Biochemist: The target is a thioester reductase (TE) domain-containing protein from Actinomycetota: MIAEALAGKRVAVTGATGFLGTALVERLLRSVPDCELVLLVRPGRRASAADRARREIFRNDCFDRLRSEVGDRFDAEVERRVRVVAGDVAVDGLGLGDEDRPLFASADVVVHSGGRELRLARRHRSRGQSPRSGAGGRPAS

The starting nanobody, numbered sequentially, is: QVQLQESGGGLVQPGGSLRLSCAASGSISDFYSLGWYRQPPGKQREWVATILSNGRTNYADSVKGRFAISRDNAKNTVYLQMNDLKPEDTAVYYCNAQRAFTASWGQGTQVTVSS

The predicted pose of the binder on its target:
């Protein structure tokens, strides 16, 4: 289901540094080779969102299988298929700046990862209409 | 690391058009996104347009309907067609290419819109 539903899609993921979010990112990269990801990551006081993603997501041991399977190509695949944007689900507009908003808005699907569940929202193309996940909020502008 | 070089800037009258080009030293097909930014005199750099790997384009509100971003992967070149230019479009324009953790920036090309 995930592989077929997401084949060729650009998938936005919130909560990507969490347990389920990191596992989802690994599974998408391993199982859906045509998908591209945009990860919403809250920056830290001394670390950019990109730095946090590199250290907290892509150095996670759950990627050991994928690293072994693709070998030297792992870093190149991540660089090609992933984009990290700085933001925060608790902030209006997800806290996205003008340059990051179009990256997130390009997503065909938004997956909200939290606790032990995932929630999907589809991107609407109409200007006055934004799809909402089951919990509400603004979809990609 | 890919090197980017902009060209096509110049002096143009209000209402005129320019086409900017951004030549890359390597393949642009592997970047997540390509974009244009500008820095008006005495102001901070601001986003103008982005083209994503799936071909989707997005624009700042101030340029929607007047500017069009495009790419030619075979030539490793990104374009910005600028129509109906206004004095407030005067800026140094920068090309940008982004991957997951890194970005490449060009050196900039000056666009001046003046009577």
């Amino acid at each position: 289901m995930i592989a077929e539903a997401l084949a060729g899609k650009r998938v936005a993921v919130t909560g990507a540094t969490g347990f389920l979010g990191t596992a989802l990112v690994e599974r998408l990269l391993r199982s859906v080779p045509d998908c591209e990801l945009v990860l919403l990551v809250r920056p830290g006081r001394r670390a950019s969102a990109a730095d946090r993603a590199r250290r907290e997501i892509f150095r996670n041991d759950c990627f050991d299988r994928l690293r072994s399977e693709v070998g030297d190509r792992f870093d190149a695949e991540v660089e090609r298929r992933v984009r990290v944007v700085a933001g925060d689900v608790a902030v209006d507009g997800l806290g996205l700046g003008d340059e990051d908003r179009p990256l997130f808005a390009s997503a065909d699907v938004v997956v909200h990862s939290g606790g032990r569940e995932l929630r999907l929202a589809r991107r609407h193309r109409s200007r006055g209409q934004s799809p909402r996940s089951g919990a509400g909020g603004r979809p990609a502008s | 690391q890919v090197q980017l070089q902009e060209s096509g800037g110049g002096l143009v009258q209000p209402g005129g058009s320019l086409r900017l080009s951004c030549a890359a030293s390597g393949s642009i097909s592997d970047f997540y996104s390509l974009g244009w930014y500008r820095q008006p005199p005495g102001k901070q750099r601001e986003w103008v347009a982005t083209i994503l790997s799936n071909g989707r384009t997005n624009y700042a509100d101030s340029v929607k309907g007047r500017f069009a971003i495009s790419r030619d992967n075979a030539k490793n070149t990104v374009y910005l067609q600028m129509n109906d230019l206004k004095p407030e479009d005067t800026a140094v324009y920068y090309c940008n290419a982004q991957r997951a953790f890194t970005a490449s920036w060009g050196q900039g090309t000056q666009v001046t819109v003046s009577s």

Structural biologist: All structures and effects here come from computational prediction, not measurement.

Biochemist: What happens with the binder's Arg56 to His and Ala100 to Lys?

Structural biologist: Predicted binding is much weaker, with no reliable placement. Ala100 originally nestles against target Val78, Glu79 and Val82, where lysine may not fit, though either substitution could be responsible.

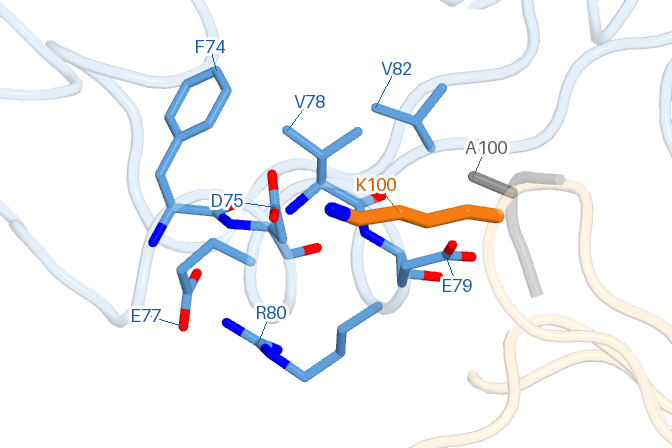
Ala100 to Lys, overlaid on the earlier pose near target Val78, Glu79 and Val82, with the old side chain gray, the new orange and target residues blue. These views use one predicted model apiece and draw its polar contacts as dashes; some don't hold up in repeat predictions, and the text doesn't count them.

Biochemist: And Ala103 to Ser?

Structural biologist: That is expected to enhance affinity greatly, and this variant becomes the reference. Alanine has no lasting contact, whereas serine's hydroxyl hydrogen-bonds to target Glu99, plausibly anchoring CDR3. Binder Tyr37 also gains a bond to that glutamate's backbone.

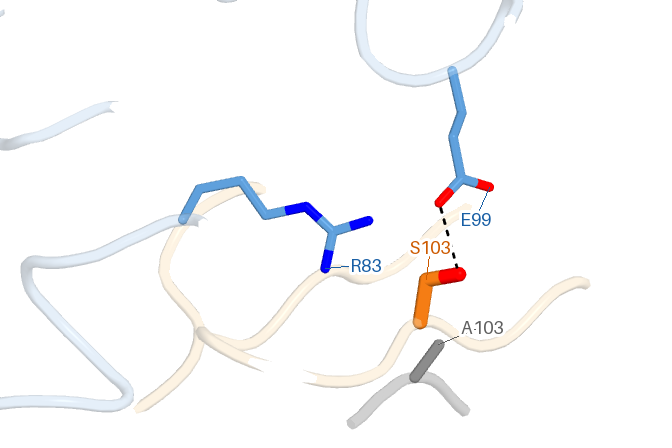
Ala103 to Ser, with target Arg83 and Glu99.

Biochemist: What about Tyr32 to Gly in CDR1?

Structural biologist: It is predicted to impair binding. Tyrosine lies against target Glu36, Leu37 and the Arg80 to Arg83 stretch, and hydrogen-bonds to Leu37's backbone. Glycine offers only a backbone bond to target Arg83, and the binder shifts, probably for want of the ring.

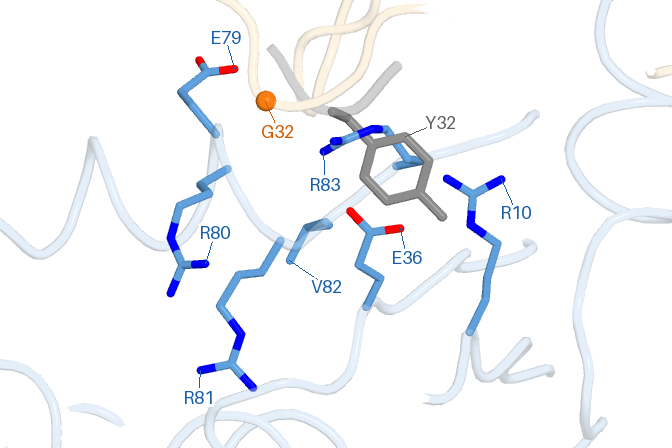
Tyr32 to Gly, with target Glu36 and Arg80 through Arg83.

Biochemist: Arg99 to Ile, in CDR3?

Structural biologist: The substitution is predicted to destabilize the complex severely. The backbone bond to target Arg83 survives, but contact with target Glu79 goes, and binder Tyr32 and Ser53 lose their grip on target Arg80. A branched, greasy side chain may sit poorly beside that glutamate.

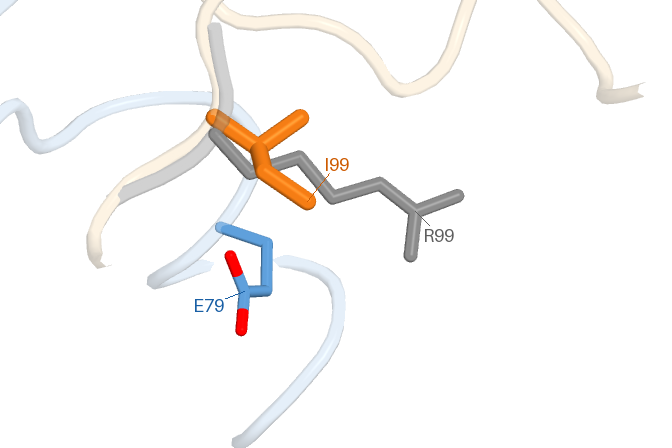
Arg99 to Ile, beside target Glu79.

Biochemist: How does Asn54 to Glu fare?

Structural biologist: Predicted binding is far weaker. This CDR2 asparagine hydrogen-bonds to the target's Gly8 backbone and rests against its Glu36. Glutamate gains a salt bridge to target Arg10, but brings negative charge close to Glu36, and the pose moves. Repulsion and lost bonds likely outweigh the gain.

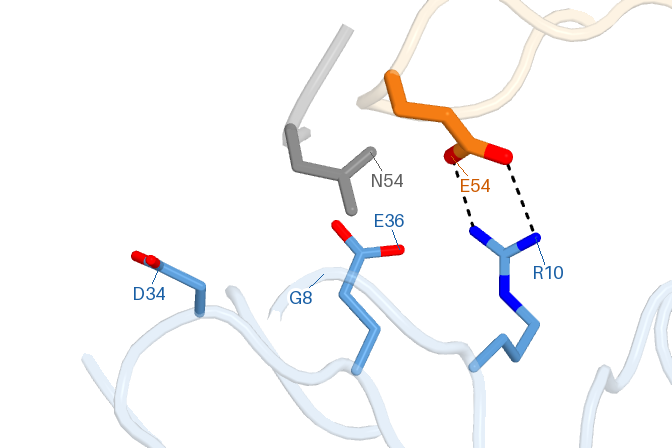
Asn54 to Glu, with target Gly8, Arg10 and Glu36.

Biochemist: Suppose Asp30 to Ser comes with Ser103 to Ala?

Structural biologist: The pair is predicted to diminish binding sharply. Position 30 only grazes the target either way, while alanine gives up the bond to target Glu99 and the binder repositions. Given the earlier result at 103, that reversal is the likelier cause.

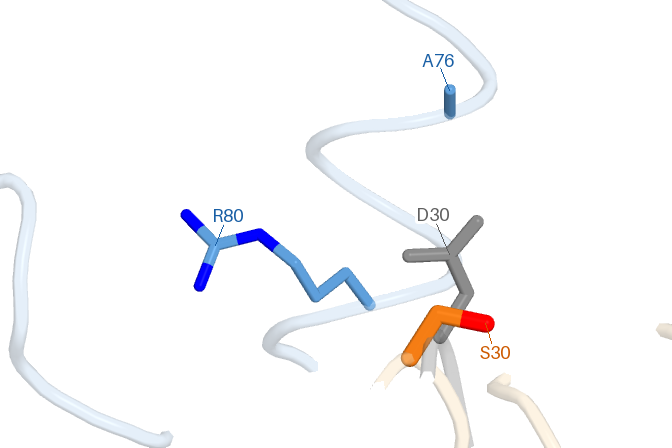
Asp30 to Ser, near target Ala76 and Arg80.

Biochemist: Take Tyr32 to Asn, Ser33 to Asp, Asn58 to Asp and Ala100 to Ser.

Structural biologist: Together they are expected to reduce affinity drastically, and no dependable pose emerges. They remove the tyrosine ring, add negative charge and put a polar group where alanine meets target Val78 and Val82. Their effects cannot be separated.

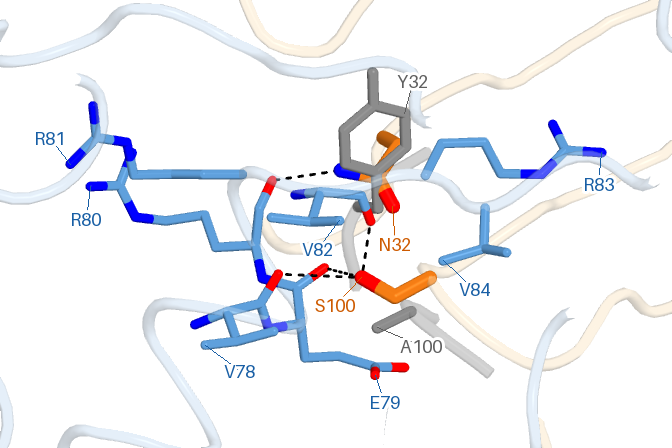
Tyr32 to Asn and Ala100 to Ser, along target Val78 through Val84.

Biochemist: And Ser33 to Ala, Leu52 to Phe, Arg56 to Ser and Thr102 to Gly?

Structural biologist: This set is predicted to improve binding, and the reference now includes it. Phe52 lies against target Arg10 and Leu103, where leucine met Arg10 and Glu36. Position 56 trades a salt bridge with target Asp108 for a hydrogen bond to Arg10. Contacts at 33 and 102 are unchanged. An aromatic face may suit the arginine, but no substitution can be credited alone.

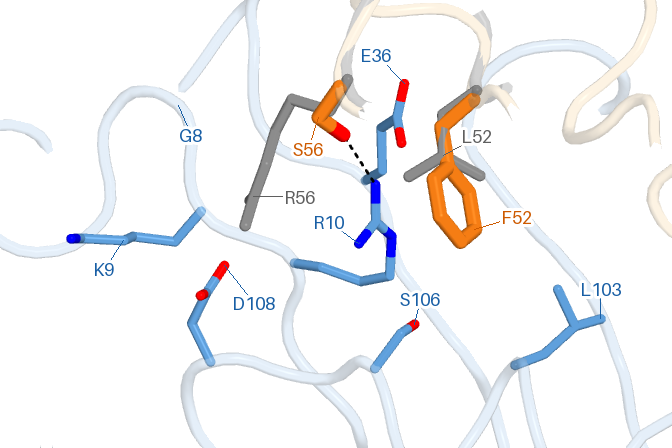
Leu52 to Phe and Arg56 to Ser, with target Arg10, Leu103 and Asp108.

Biochemist: What does Tyr32 to Lys do?

Structural biologist: Binding is predicted to be much weaker. Lysine bonds to the backbone of target Glu79 and Arg80, but abandons target Glu36 and Leu37, and the binder shifts. A thin, positive chain seems a poor replacement for a ring among arginines.

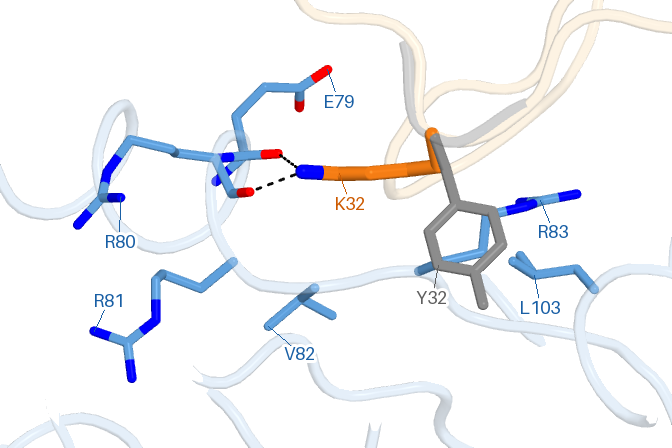
Tyr32 to Lys, with the old binder overlaid on the new pose near target Glu79 through Arg83.

Biochemist: Consider Ser29 to Gly, Phe52 to Ala, Asn54 to Ile and Ser103 to Asp.

Structural biologist: They are predicted to impair binding heavily. Ala52 hardly reaches target Arg10, Ile54 lacks asparagine's hydrogen bonding, and Asp103 exchanges the bond to target Glu99 for a salt bridge with target Arg83. Any of these could contribute; position 29 stays peripheral.

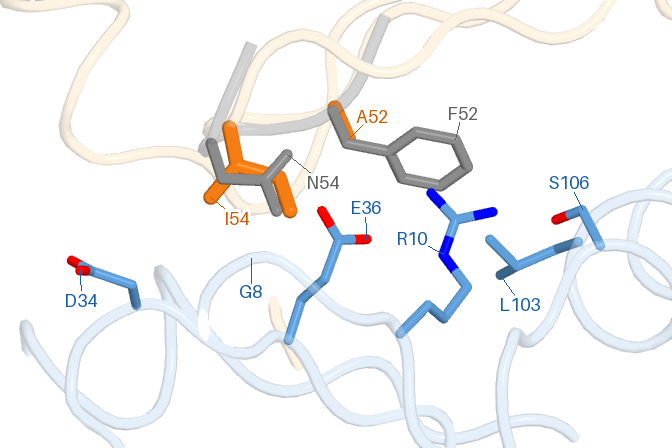
Asn54 to Ile and Phe52 to Ala, with target Gly8, Arg10, Glu36 and Leu103.

Biochemist: How about Phe52 to Leu, Arg99 to Met, Phe101 to Tyr and Ser103 to Arg?

Structural biologist: A large drop in affinity is expected, with no trustworthy pose. Phe101 normally occupies a mostly hydrophobic pocket formed by target Ala50, Ala53, Arg54, Phe58, Val78 and Val84. A hydroxyl might be unwelcome there, but the other substitutions also alter contact residues.

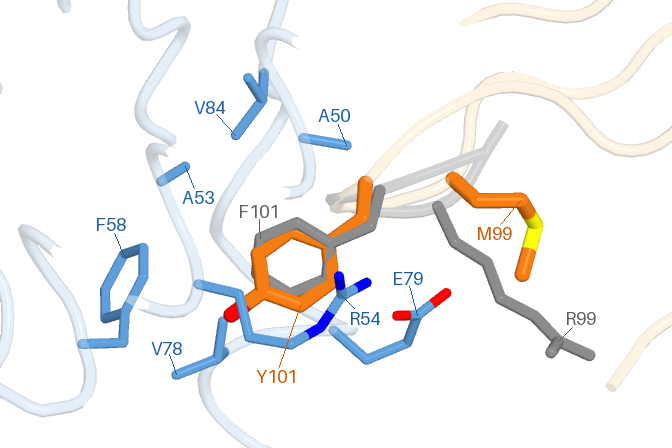
Phe101 to Tyr and Arg99 to Met, with target Ala50, Phe58, Val78 and Glu79.

Biochemist: Ser29 to Ile with Gln98 to His?

Structural biologist: That variant is predicted to stabilize the complex and takes over as the reference. Like glutamine, His98 touches target Arg83 and Leu103 and hydrogen-bonds to target Glu99, though a bond to Glu99's backbone disappears. Ile29, like serine, just brushes target Arg80. These contacts don't explain the gain.

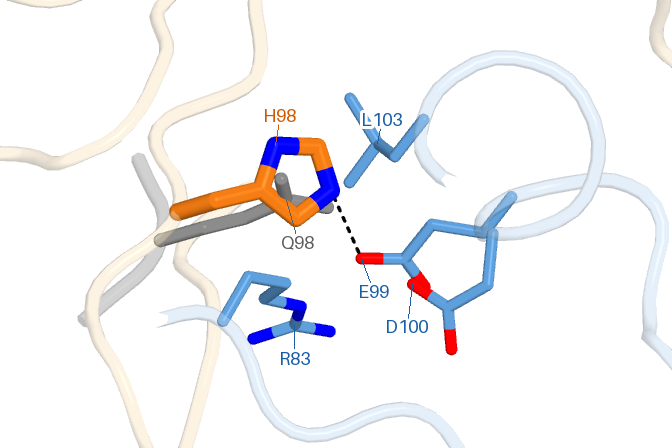
Gln98 to His, with target Arg83, Glu99 and Leu103.

Biochemist: What follows from Asn54 to Ser and Arg99 to Gly?

Structural biologist: Predicted binding is weaker. Serine loses the bonds to target Gly8 and Glu36, and glycine loses contact with target Glu79. As the binder shifts, its Phe31 settles against target Glu79 and Arg80, perhaps compensating in part.

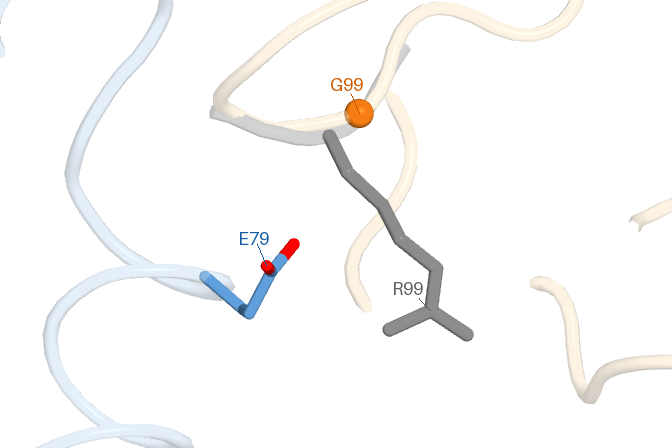
Arg99 to Gly, beside target Glu79.

Biochemist: And Tyr32 to Asp, Phe52 to Tyr, Ser56 to Val and Arg99 to Lys?

Structural biologist: They are predicted to destabilize the complex greatly, leaving its arrangement uncertain. Aspartate removes the ring at 32, and valine lacks the hydroxyl that bonds to target Arg10. The conservative changes at 52 and 99 can't be judged separately.

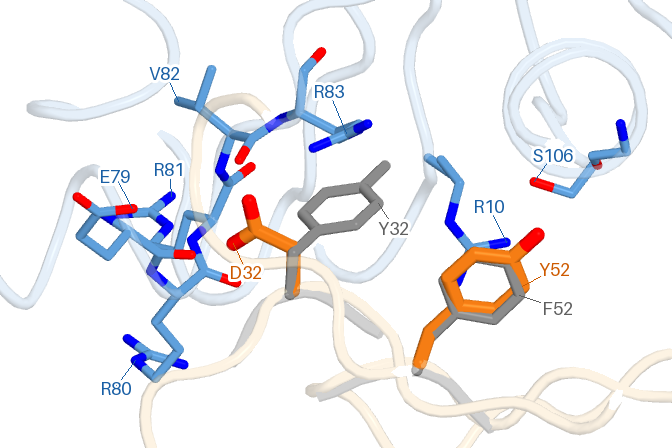
Tyr32 to Asp and Phe52 to Tyr, overlaid on the earlier pose near target Arg10 and Glu79 through Arg83.

Biochemist: What of Asp30 to Gln and Tyr59 to Phe?

Structural biologist: Predicted binding is essentially unchanged, so the reference stays. Glutamine forfeits a salt bridge to target Arg73 and a backbone bond to target Arg80, suggesting these are dispensable. Position 59 has no persistent contact in either form.

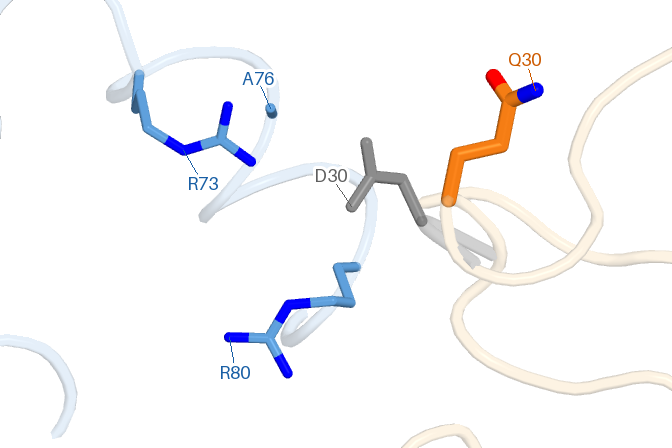
Asp30 to Gln, with target Arg73, Ala76 and Arg80.

Biochemist: And Tyr32 to Gln with Phe101 to Trp?

Structural biologist: This is predicted to diminish binding substantially. Tryptophan keeps most pocket contacts, but glutamine loses target Glu36 and Leu37, and the pose changes. That echoes earlier substitutions at 32, although tryptophan's bulk may contribute.

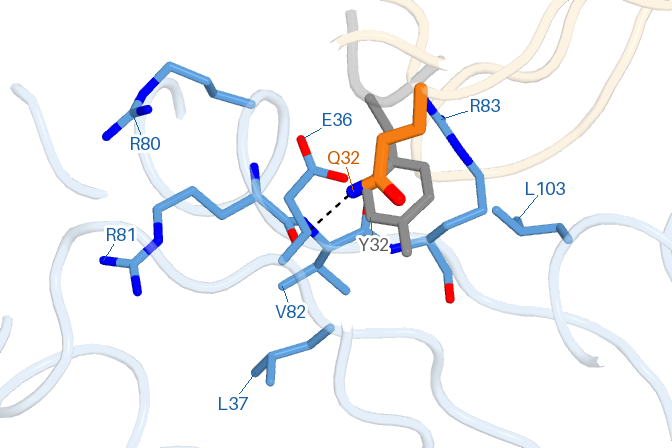
Tyr32 to Gln, with target Glu36, Leu37 and Arg80 through Arg83.

Biochemist: Which design comes out best overall?

Structural biologist: The one carrying Ile29, Ala33, Phe52, Ser56, His98, Gly102 and Ser103. Its modelled interface is confident, and its predicted binding is far stronger than the starting nanobody's: QVQLQESGGGLVQPGGSLRLSCAASGSIIDFYALGWYRQPPGKQREWVATIFSNGSTNYADSVKGRFAISRDNAKNTVYLQMNDLKPEDTAVYYCNAHRAFGSSWGQGTQVTVSS

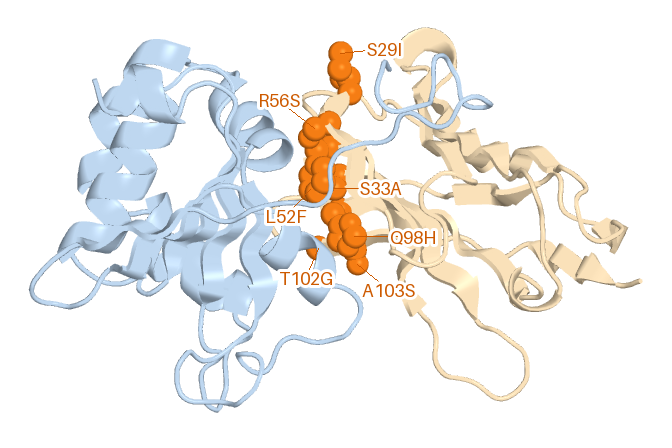
The final complex, with the target pale blue, the binder pale orange and the substituted side chains as orange spheres.

Biochemist: So what does this target want from a binder?

Structural biologist: The predictions favor tyrosine at 32, spanning target Glu36, Leu37 and Arg80 to Arg83, and serine at 103, bonding to target Glu99. They also favor keeping Arg99 beside target Glu79 and a neutral, hydrogen-bonding Asn54 beside target Glu36.

Support is less direct, coming from combined substitutions, for small Ala100 against target Val78 and Val82, Phe101 in the hydrophobic pocket, Phe52 and Ser56 at target Arg10, and His98 at target Glu99. Positions 30 and 59 appear tolerant.

The predictions argue against losing the ring at 32, placing glutamate at 54 or isoleucine at 99, and removing the hydroxyl at 103. A new salt bridge is not enough to favor a variant that gives up close packing and hydrogen bonds.